Side-chain substitutions in a nanobody against an ArnR1-like winged helix protein

The surface covered by this nanobody is a patch of strands, loops and part of a helix on an ArnR1-like winged helix-turn-helix domain-containing protein from Methanosarcinaceae. It offers aromatic rings, charged side chains and exposed backbone. Nothing here has been measured: all structures and effects on binding are computed predictions.

Target sequence: MLEEDDLDHMIMAKPSERERVKMEHEFMHKAASHPVRRQLIKKIGAFGSTKDEIQQDTDIDDKLFKYHTEYLMNGDLLNLVNGKYFLTEKGLELLSNIN

Starting nanobody: EVQLVESGGGLVQPGGSLTLSCAASGSIISNYTLAWYRQAPGKKRELVAGLTVSGATKYMDSVKGRFTISRDNAKNSVYLQMNSLRAEDTAVYYCAAILHHAGTVEEYWGQGTLVTVSS

Structure prediction before any mutation:
């Protein structure tokens, strides 16, 4: 008996280029779905911001800040360089789509 | 990797003007987010003006209408036109370039140029 589920499982273990693009697009959509993450992306912008600069202008406490910045960093949308948060190229693409 | 060298700083009277230049080498600046920062003695470094790859600008409130950031891709240079200078504009001015990669960011700095606004 042919096991079509085993073949599908192997394909999903090493996704195609089309599947990779779809998964990334869905992650980008989920990243922008949370109001705190939208605030972070907008406040950081193209020029970067320190934690203190971001928190001075927002009501984001330390717990929310840590959780959501780590979420964005794990998704390659955000990078911490010398104490300043910057959007990556992917993060800038997300920013351009937020309105 | 880009190297940045600022010039054009100096002593100027209140109400005067200066143009700062930042010459880049080692890479083409058209792919970089560009910025001018300044740091006065005893103060934190602060963003003065920024220019994105797409041409959008940002200015700190106290310099809006007085300062203009621009670039010249043919000369691989970025400029800060400073008009109506005030004593509070006295600082070391730094050129910065930010390269946004898909998952990382690189930030490069010049050595700075001193602007003194004094009678």
């Amino acid at each position: 008996m042919l096991e079509e589920d085993d073949l599908d499982h192997m394909i999903m273990a090493k996704p195609s280029e089309r599947e990779r693009v779809k998964m990334e697009h869905e992650f980008m959509h989920k990243a922008a779905s949370h109001p705190v993450r939208r605030q972070l992306i907008k406040k950081i912008g193209a020029f970067g911001s320190t934690k203190d600069e971001i928190q001075q202008d927002t009501d984001i406490d330390d717990k929310l800040f840590k959780y959501h910045t780590e979420y964005l960093m794990n998704g390659d949308l955000l990078n911490l360089v010398n104490g300043k948060y910057f959007l990556t190229e992917k993060g800038l693409e997300l920013l351009s789509n937020i309105n | 990797e880009v190297q940045l060298v600022e010039s054009g700083g100096g002593l100027v009277q209140p109400g005067g003007s200066l143009t700062l230049s930042c010459a880049a080498s080692g890479s083409i600046i058209s792919n970089y987010t560009l910025a001018w920062y300044r740091q006065a003695p005893g103060k934190k470094r602060e963003l003065v003006a920024g220019l994105t790859v797409s041409g959008a600008t940002k200015y700190m409130d106290s310099v809006k209408g007085r300062f203009t950031i621009s670039r010249d891709n043919a000369k691989n240079s970025v400029y800060l036109q400073m008009n109506s200078l005030r004593a509070e504009d006295t600082a070391v001015y730094y050129c910065a370039a930010i390269l946004h990669h898909a998952g990382t960011v690189e930030e490069y700095w010049g050595q700075g140029t001193l602007v003194t606004v004094s009678s």

Numbering is sequential along each chain and follows no antibody scheme. At the start, target Phe47, in a loop, meets Thr33, Tyr37, Leu47, Thr52 and Lys58 of the binder. The binder's third complementarity-determining region (CDR3) lies across target Phe86, in a strand, and reaches the helix at Glu89. Each variant is made from and compared with the best design so far, called the reference.

Variant 1. G103L replaces a CDR3 glycine that only grazes target Asp76 and Thr88. The predicted outcome for engagement of the target is a large loss, and the reference stands. No reliable complex emerges, so the cause is uncertain, but leucine may be too bulky for this spot.

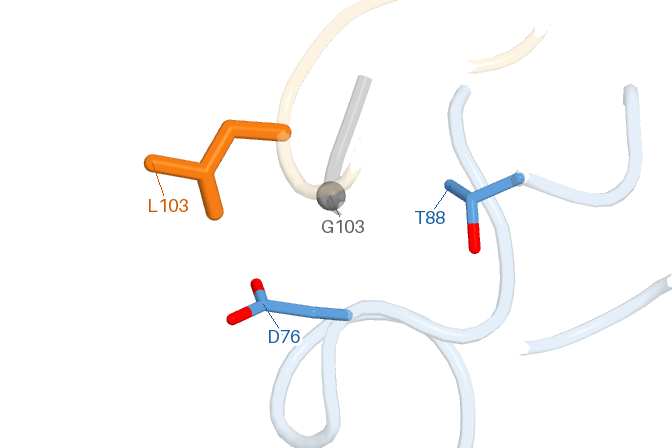
G103L overlaid on the reference pose near target Asp76 and Thr88, with the old side chain in gray, the new one in orange and target residues in blue. In every panel, a dashed line is a polar contact in that particular model; only those that persist from model to model count as bonds in the text.

Variant 2. A102R changes a CDR3 alanine whose backbone hydrogen-bonds to target Thr88. Affinity is expected to increase, and this variant becomes the reference. Arginine keeps the backbone bond, packs against target Lys90 and forms salt bridges with target Glu24 and Glu93. Its length probably helps by carrying a positive charge to acidic groups beyond alanine's reach.

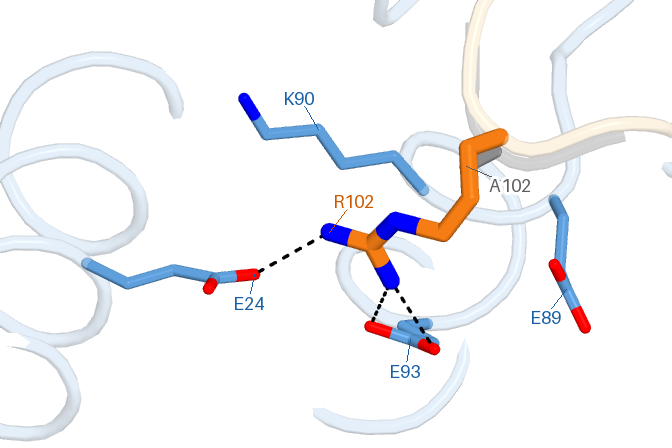
A102R with target Glu24, Glu89, Lys90 and Glu93.

Variant 3. L51I and T52M alter CDR2, where Leu51 brushes target Phe47 and Thr52 rests against it. Following these substitutions, the target is predicted to be bound less well than by the reference, so neither is kept. Ile51 remains marginal, Met52 contacts target Ala46 as well as Phe47, and binder Lys44 gains a salt bridge to target Asp52. The added contacts do not explain the decline, and neither substitution can be blamed alone.

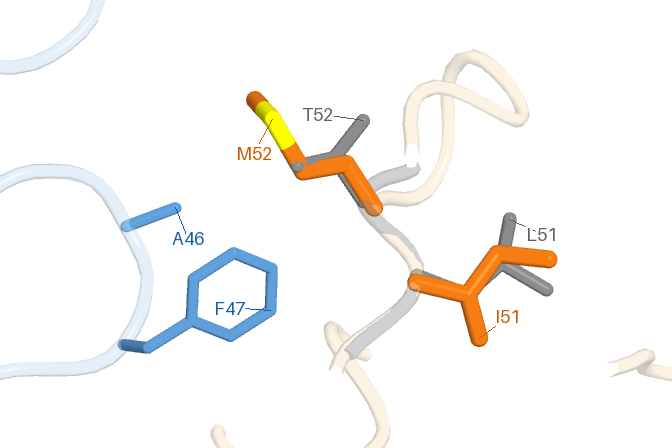
T52M and L51I beside target Ala46 and Phe47.

Variant 4. G50H puts a ring on a CDR2 glycine that scarcely reaches target Phe47. Next to the reference, the variant is predicted to bind far worse, and it is dropped. It has no dependable placement on the target. Histidine may take up room needed by Phe47 or by the binder residues around it.

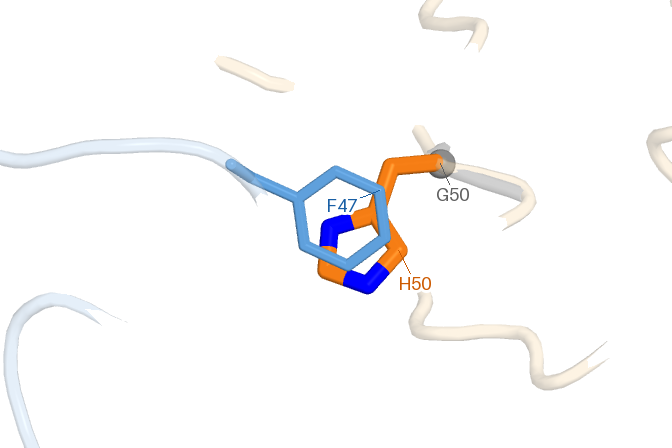
G50H overlaid on the reference pose beside target Phe47.

Variant 5. K58R exchanges one basic residue for another in CDR2, where the lysine lies against target Phe47. The computed verdict on binding is a large loss, so lysine stays. No convincing bound arrangement is found. Because charge is conserved, shape is the likelier cause: the broad guanidinium group may not fit where a slender lysine does.

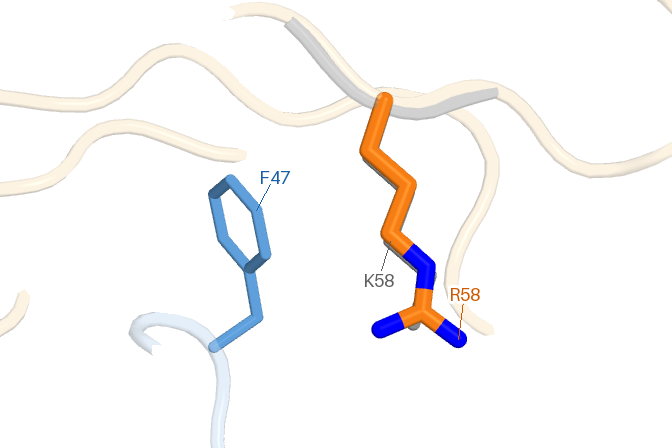
K58R overlaid on the reference pose beside target Phe47.

Variant 6. E107W replaces a CDR3 glutamate that forms a salt bridge with target Lys84 and leans on target Phe86. The predicted effect on binding is strongly detrimental, and the reference is unchanged. The new contacts cannot be assigned. Tryptophan cannot supply the salt bridge, and its bulk may also be hard to accommodate against the strands.

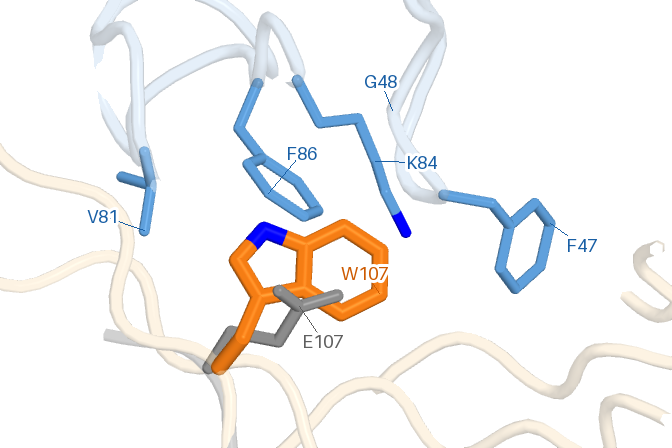
E107W overlaid on the reference pose among target Phe47, Val81, Lys84 and Phe86.

Variant 7. H100L removes a CDR3 histidine that hydrogen-bonds to the backbone of target Ala46 and Leu87 and packs against target Ala46, Glu89 and Leu92. The modelled outcome for engagement is a large loss, so histidine is retained. The variant finds no clear seat on the target. Leucine offers similar bulk but no side-chain hydrogen bonds, which suggests that filling this site is not enough.

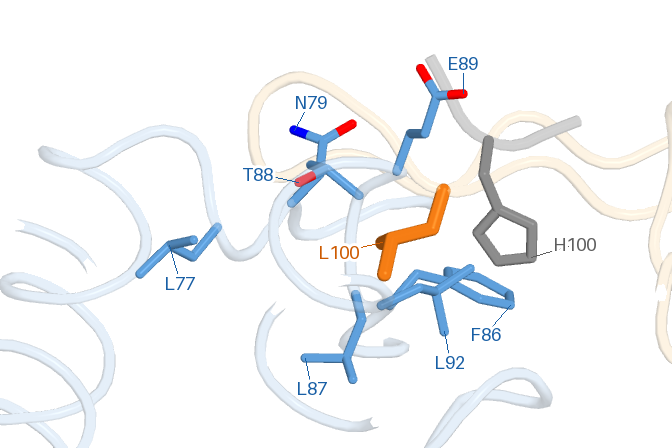
H100L overlaid on the reference pose near target Phe86, Leu87, Thr88, Glu89 and Leu92.

Variant 8. T52F places an aromatic ring at the CDR2 position where threonine touches target Phe47. Affinity is expected to fall sharply, and the substitution is discarded. No trustworthy complex results. Aromatic rings can pack well together, but they need room, and this position probably has too little.

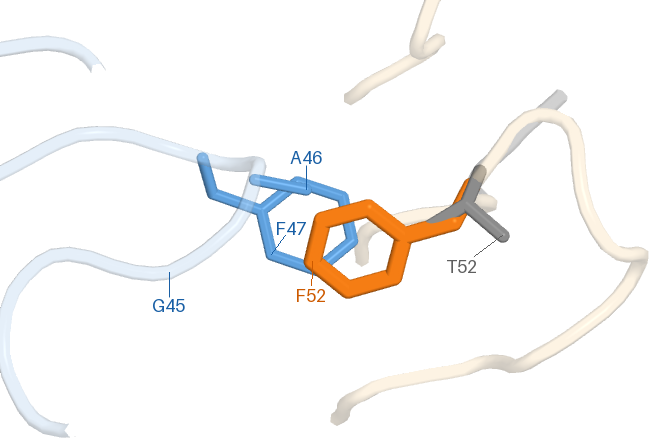
T52F overlaid on the reference pose near target Gly45, Ala46 and Phe47.

Variant 9. R102H replaces the CDR3 arginine that pairs with target Glu24 and Glu93, lies against Lys90 and bonds through its backbone to Thr88. The target is predicted to be bound less well than by the reference, so arginine stays. Histidine preserves the backbone bond and the packing but loses both salt bridges, plausibly because it is shorter and mostly uncharged.

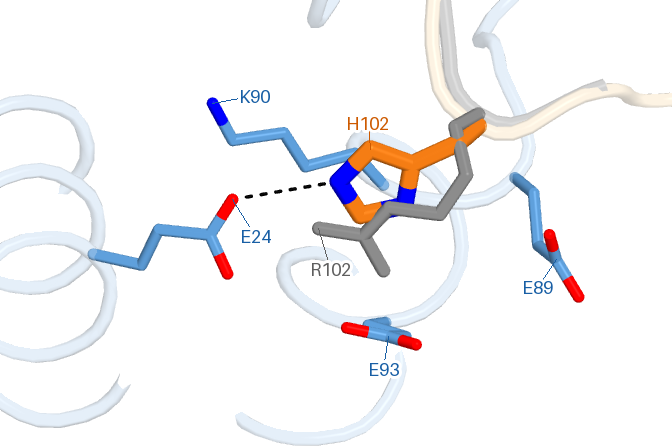
R102H with target Glu24, Glu89, Lys90 and Glu93.

Variant 10. R102G removes the same side chain, which reaches target Glu24, Lys90 and Glu93. Next to the reference, this variant is modelled as binding far worse and is set aside. Its position on the target is unresolved. The starting alanine also lacks the salt bridges yet has a defined interface, so glycine's flexibility may carry a further cost.

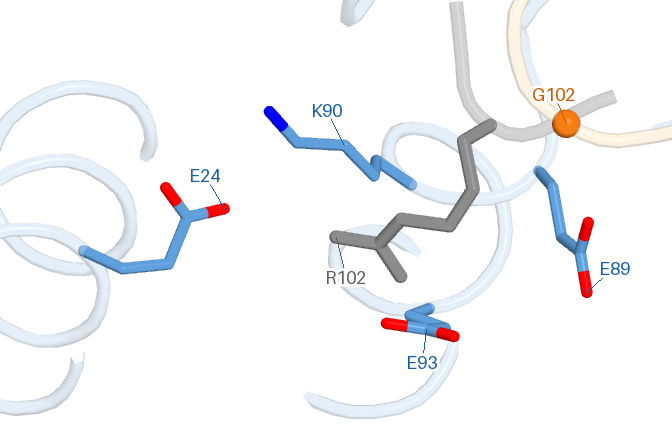
R102G with target Glu24, Glu89, Lys90 and Glu93.

Variant 11. R102V puts a short hydrophobic residue in place of the arginine that bridges to the target glutamates. The binding prediction is a large loss, and the reference holds. No credible binding geometry appears. Valine has no charge to offer, and its branching next to the backbone may disfavor the local loop shape.

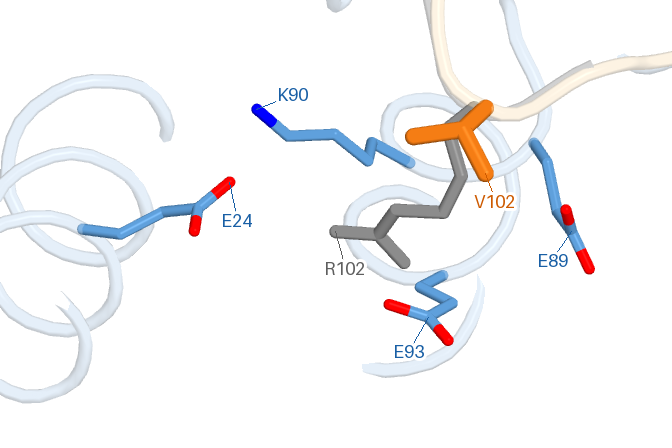
R102V with target Glu24, Glu89, Lys90 and Glu93.

Variant 12. H100E introduces an acid where the CDR3 histidine bonds to the backbone of target Ala46 and Leu87. The computed effect on binding is severely detrimental, and histidine remains. There are no reliable contacts to inspect. A carboxylate cannot donate hydrogen bonds to backbone carbonyls and may be repelled by target Glu89. Together with H100L, this suggests that the site favors histidine's combination of ring shape and hydrogen bonding.

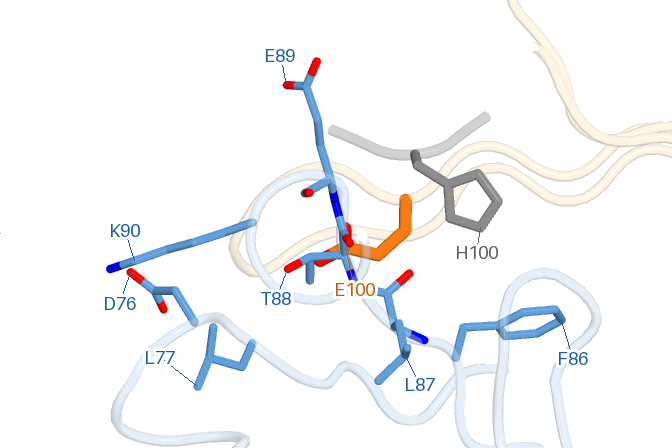
H100E overlaid on the reference pose near target Phe86, Leu87, Thr88 and Glu89.

Variant 13. R102N substitutes a neutral amide for the arginine that contacts target Glu24, Lys90 and Glu93. The predicted outcome for engagement is a large loss, so arginine is kept. The complex is left undefined. Polarity alone apparently cannot replace reach and charge, although the contacts do not show why asparagine fares worse than histidine.

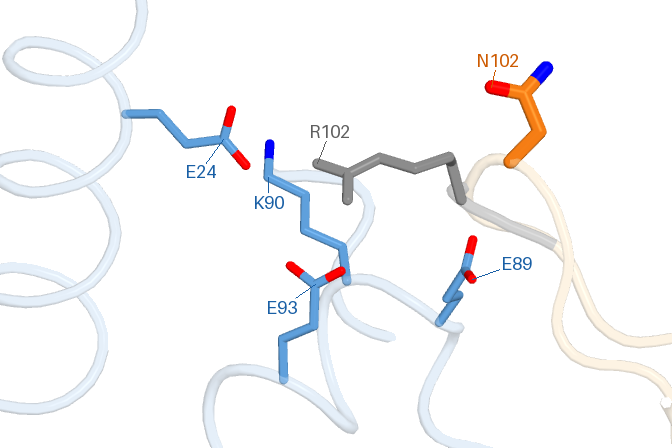
R102N overlaid on the reference pose with target Glu24, Glu89, Lys90 and Glu93.

Variant 14. L51Y and V105F change two loops at once. Leu51 in CDR2 skims target Phe47, while Val105 in CDR3 makes a backbone hydrogen bond to target Asn79 and nestles among Asn79, Phe86 and Thr88. Affinity is expected to decrease greatly, and both substitutions are dropped. No firm placement is obtained. Phenylalanine may overfill the valine's niche, but the tyrosine could equally disturb CDR2.

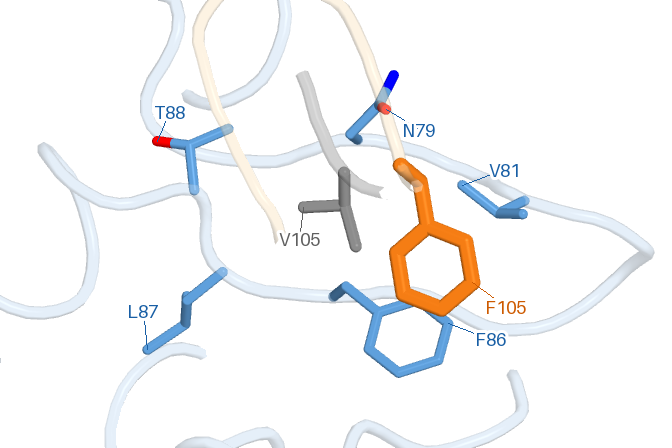
V105F overlaid on the reference pose among target Asn79, Val81, Phe86 and Thr88.

Variant 15. T33N and L34I alter CDR1, where Thr33 sits against target Ala46 and Phe47 and Leu34 makes only glancing contact with Phe47. Following the pair, the target is predicted to be bound far more weakly, and the reference stands. The bound arrangement is uncertain. Asparagine may suit this nonpolar contact poorly, or isoleucine may shift the loop, and the two effects cannot be separated.

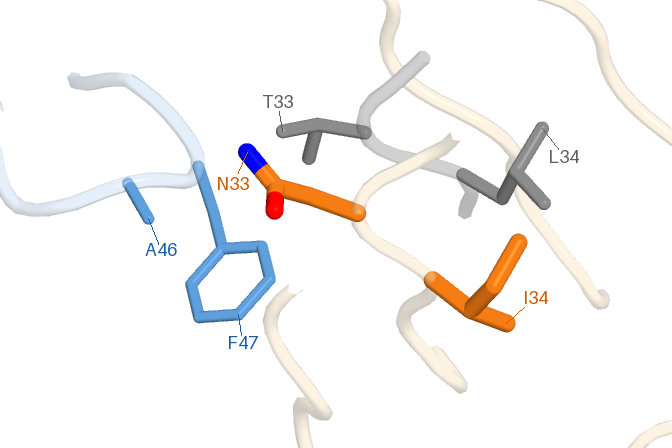
T33N and L34I beside target Ala46 and Phe47.

Variant 16. T52A and H101G shrink two residues: Thr52 in CDR2, which touches target Phe47, and His101 in CDR3, which shares a backbone-to-backbone hydrogen bond with target Glu89. Next to the reference, the variant is predicted to bind better, and both substitutions are carried forward. Ala52 and Gly101 each preserve the old contact. Binder His100 trades packing against target Glu89 for Thr88, binder Leu47 leaves target Phe47, and binder Arg102 loses its backbone bond to target Thr88. Smaller residues may let the loops settle more comfortably, but the contacts give no clear explanation, and neither substitution earns the credit alone.

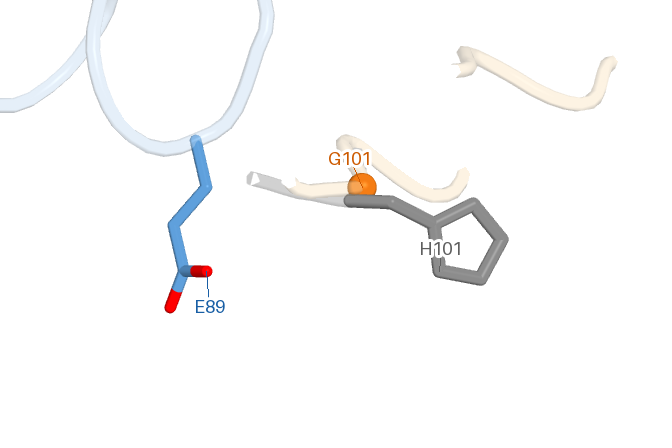
H101G beside target Glu89.

Variant 17. G103T returns to the CDR3 glycine, which now lightly touches target Asn79 and Thr88. The computed verdict on binding is a gain, and the variant becomes the reference. Thr103 packs against target Asp76. A compact polar side chain plausibly suits this acidic loop residue better than the larger, nonpolar leucine, although G103L is made in a different background.

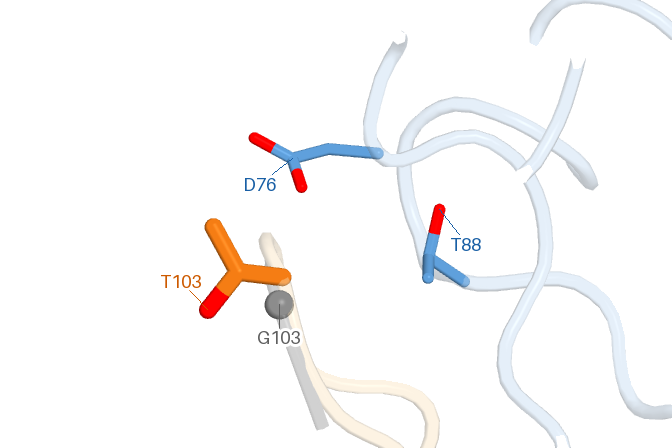
G103T with target Asp76 and Thr88.

The best design overall is variant 17, which carries T52A, H101G, A102R and G103T. It is predicted to bind far better than the starting nanobody, and its interface is modelled with confidence.

Final nanobody: EVQLVESGGGLVQPGGSLTLSCAASGSIISNYTLAWYRQAPGKKRELVAGLAVSGATKYMDSVKGRFTISRDNAKNSVYLQMNSLRAEDTAVYYCAAILHGRTTVEEYWGQGTLVTVSS

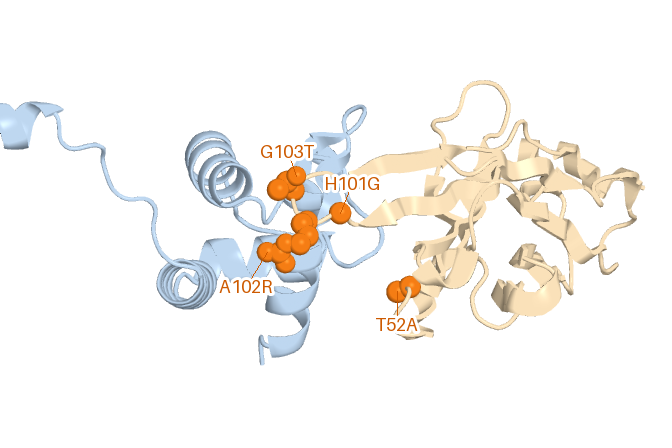
The final complex, with the target in pale blue, the binder in pale orange and the side chains that differ from the start as orange spheres.

The predictions favor a binder that fits closely around the target's Phe47 and Phe86. Binder Thr33, Ala52 and Lys58 meet Phe47, where the preference appears to be for glycine at binder position 50, a small residue at 52 and lysine at 58. Binder Ile98, Val105 and Glu107 cover Phe86, while Glu107 and framework Tyr37 give target Lys84 a salt bridge and a hydrogen bond. Tyr37 and Ile98 are never varied, so their roles rest on contacts alone.

Along CDR3, the predictions favor histidine at 100 to bond with the target backbone, arginine at 102 and a compact threonine at 103. Position 101 binds through its backbone, and glycine suffices there. Arginine is the best residue tried at 102, but the final model lacks its earlier salt bridges and places it near the like charge of target Lys90, so the reason for that preference remains tentative. The changes to avoid are added bulk around the target's two phenylalanines, leucine at binder position 103, and replacement of the binder's His100, Arg102 or Glu107.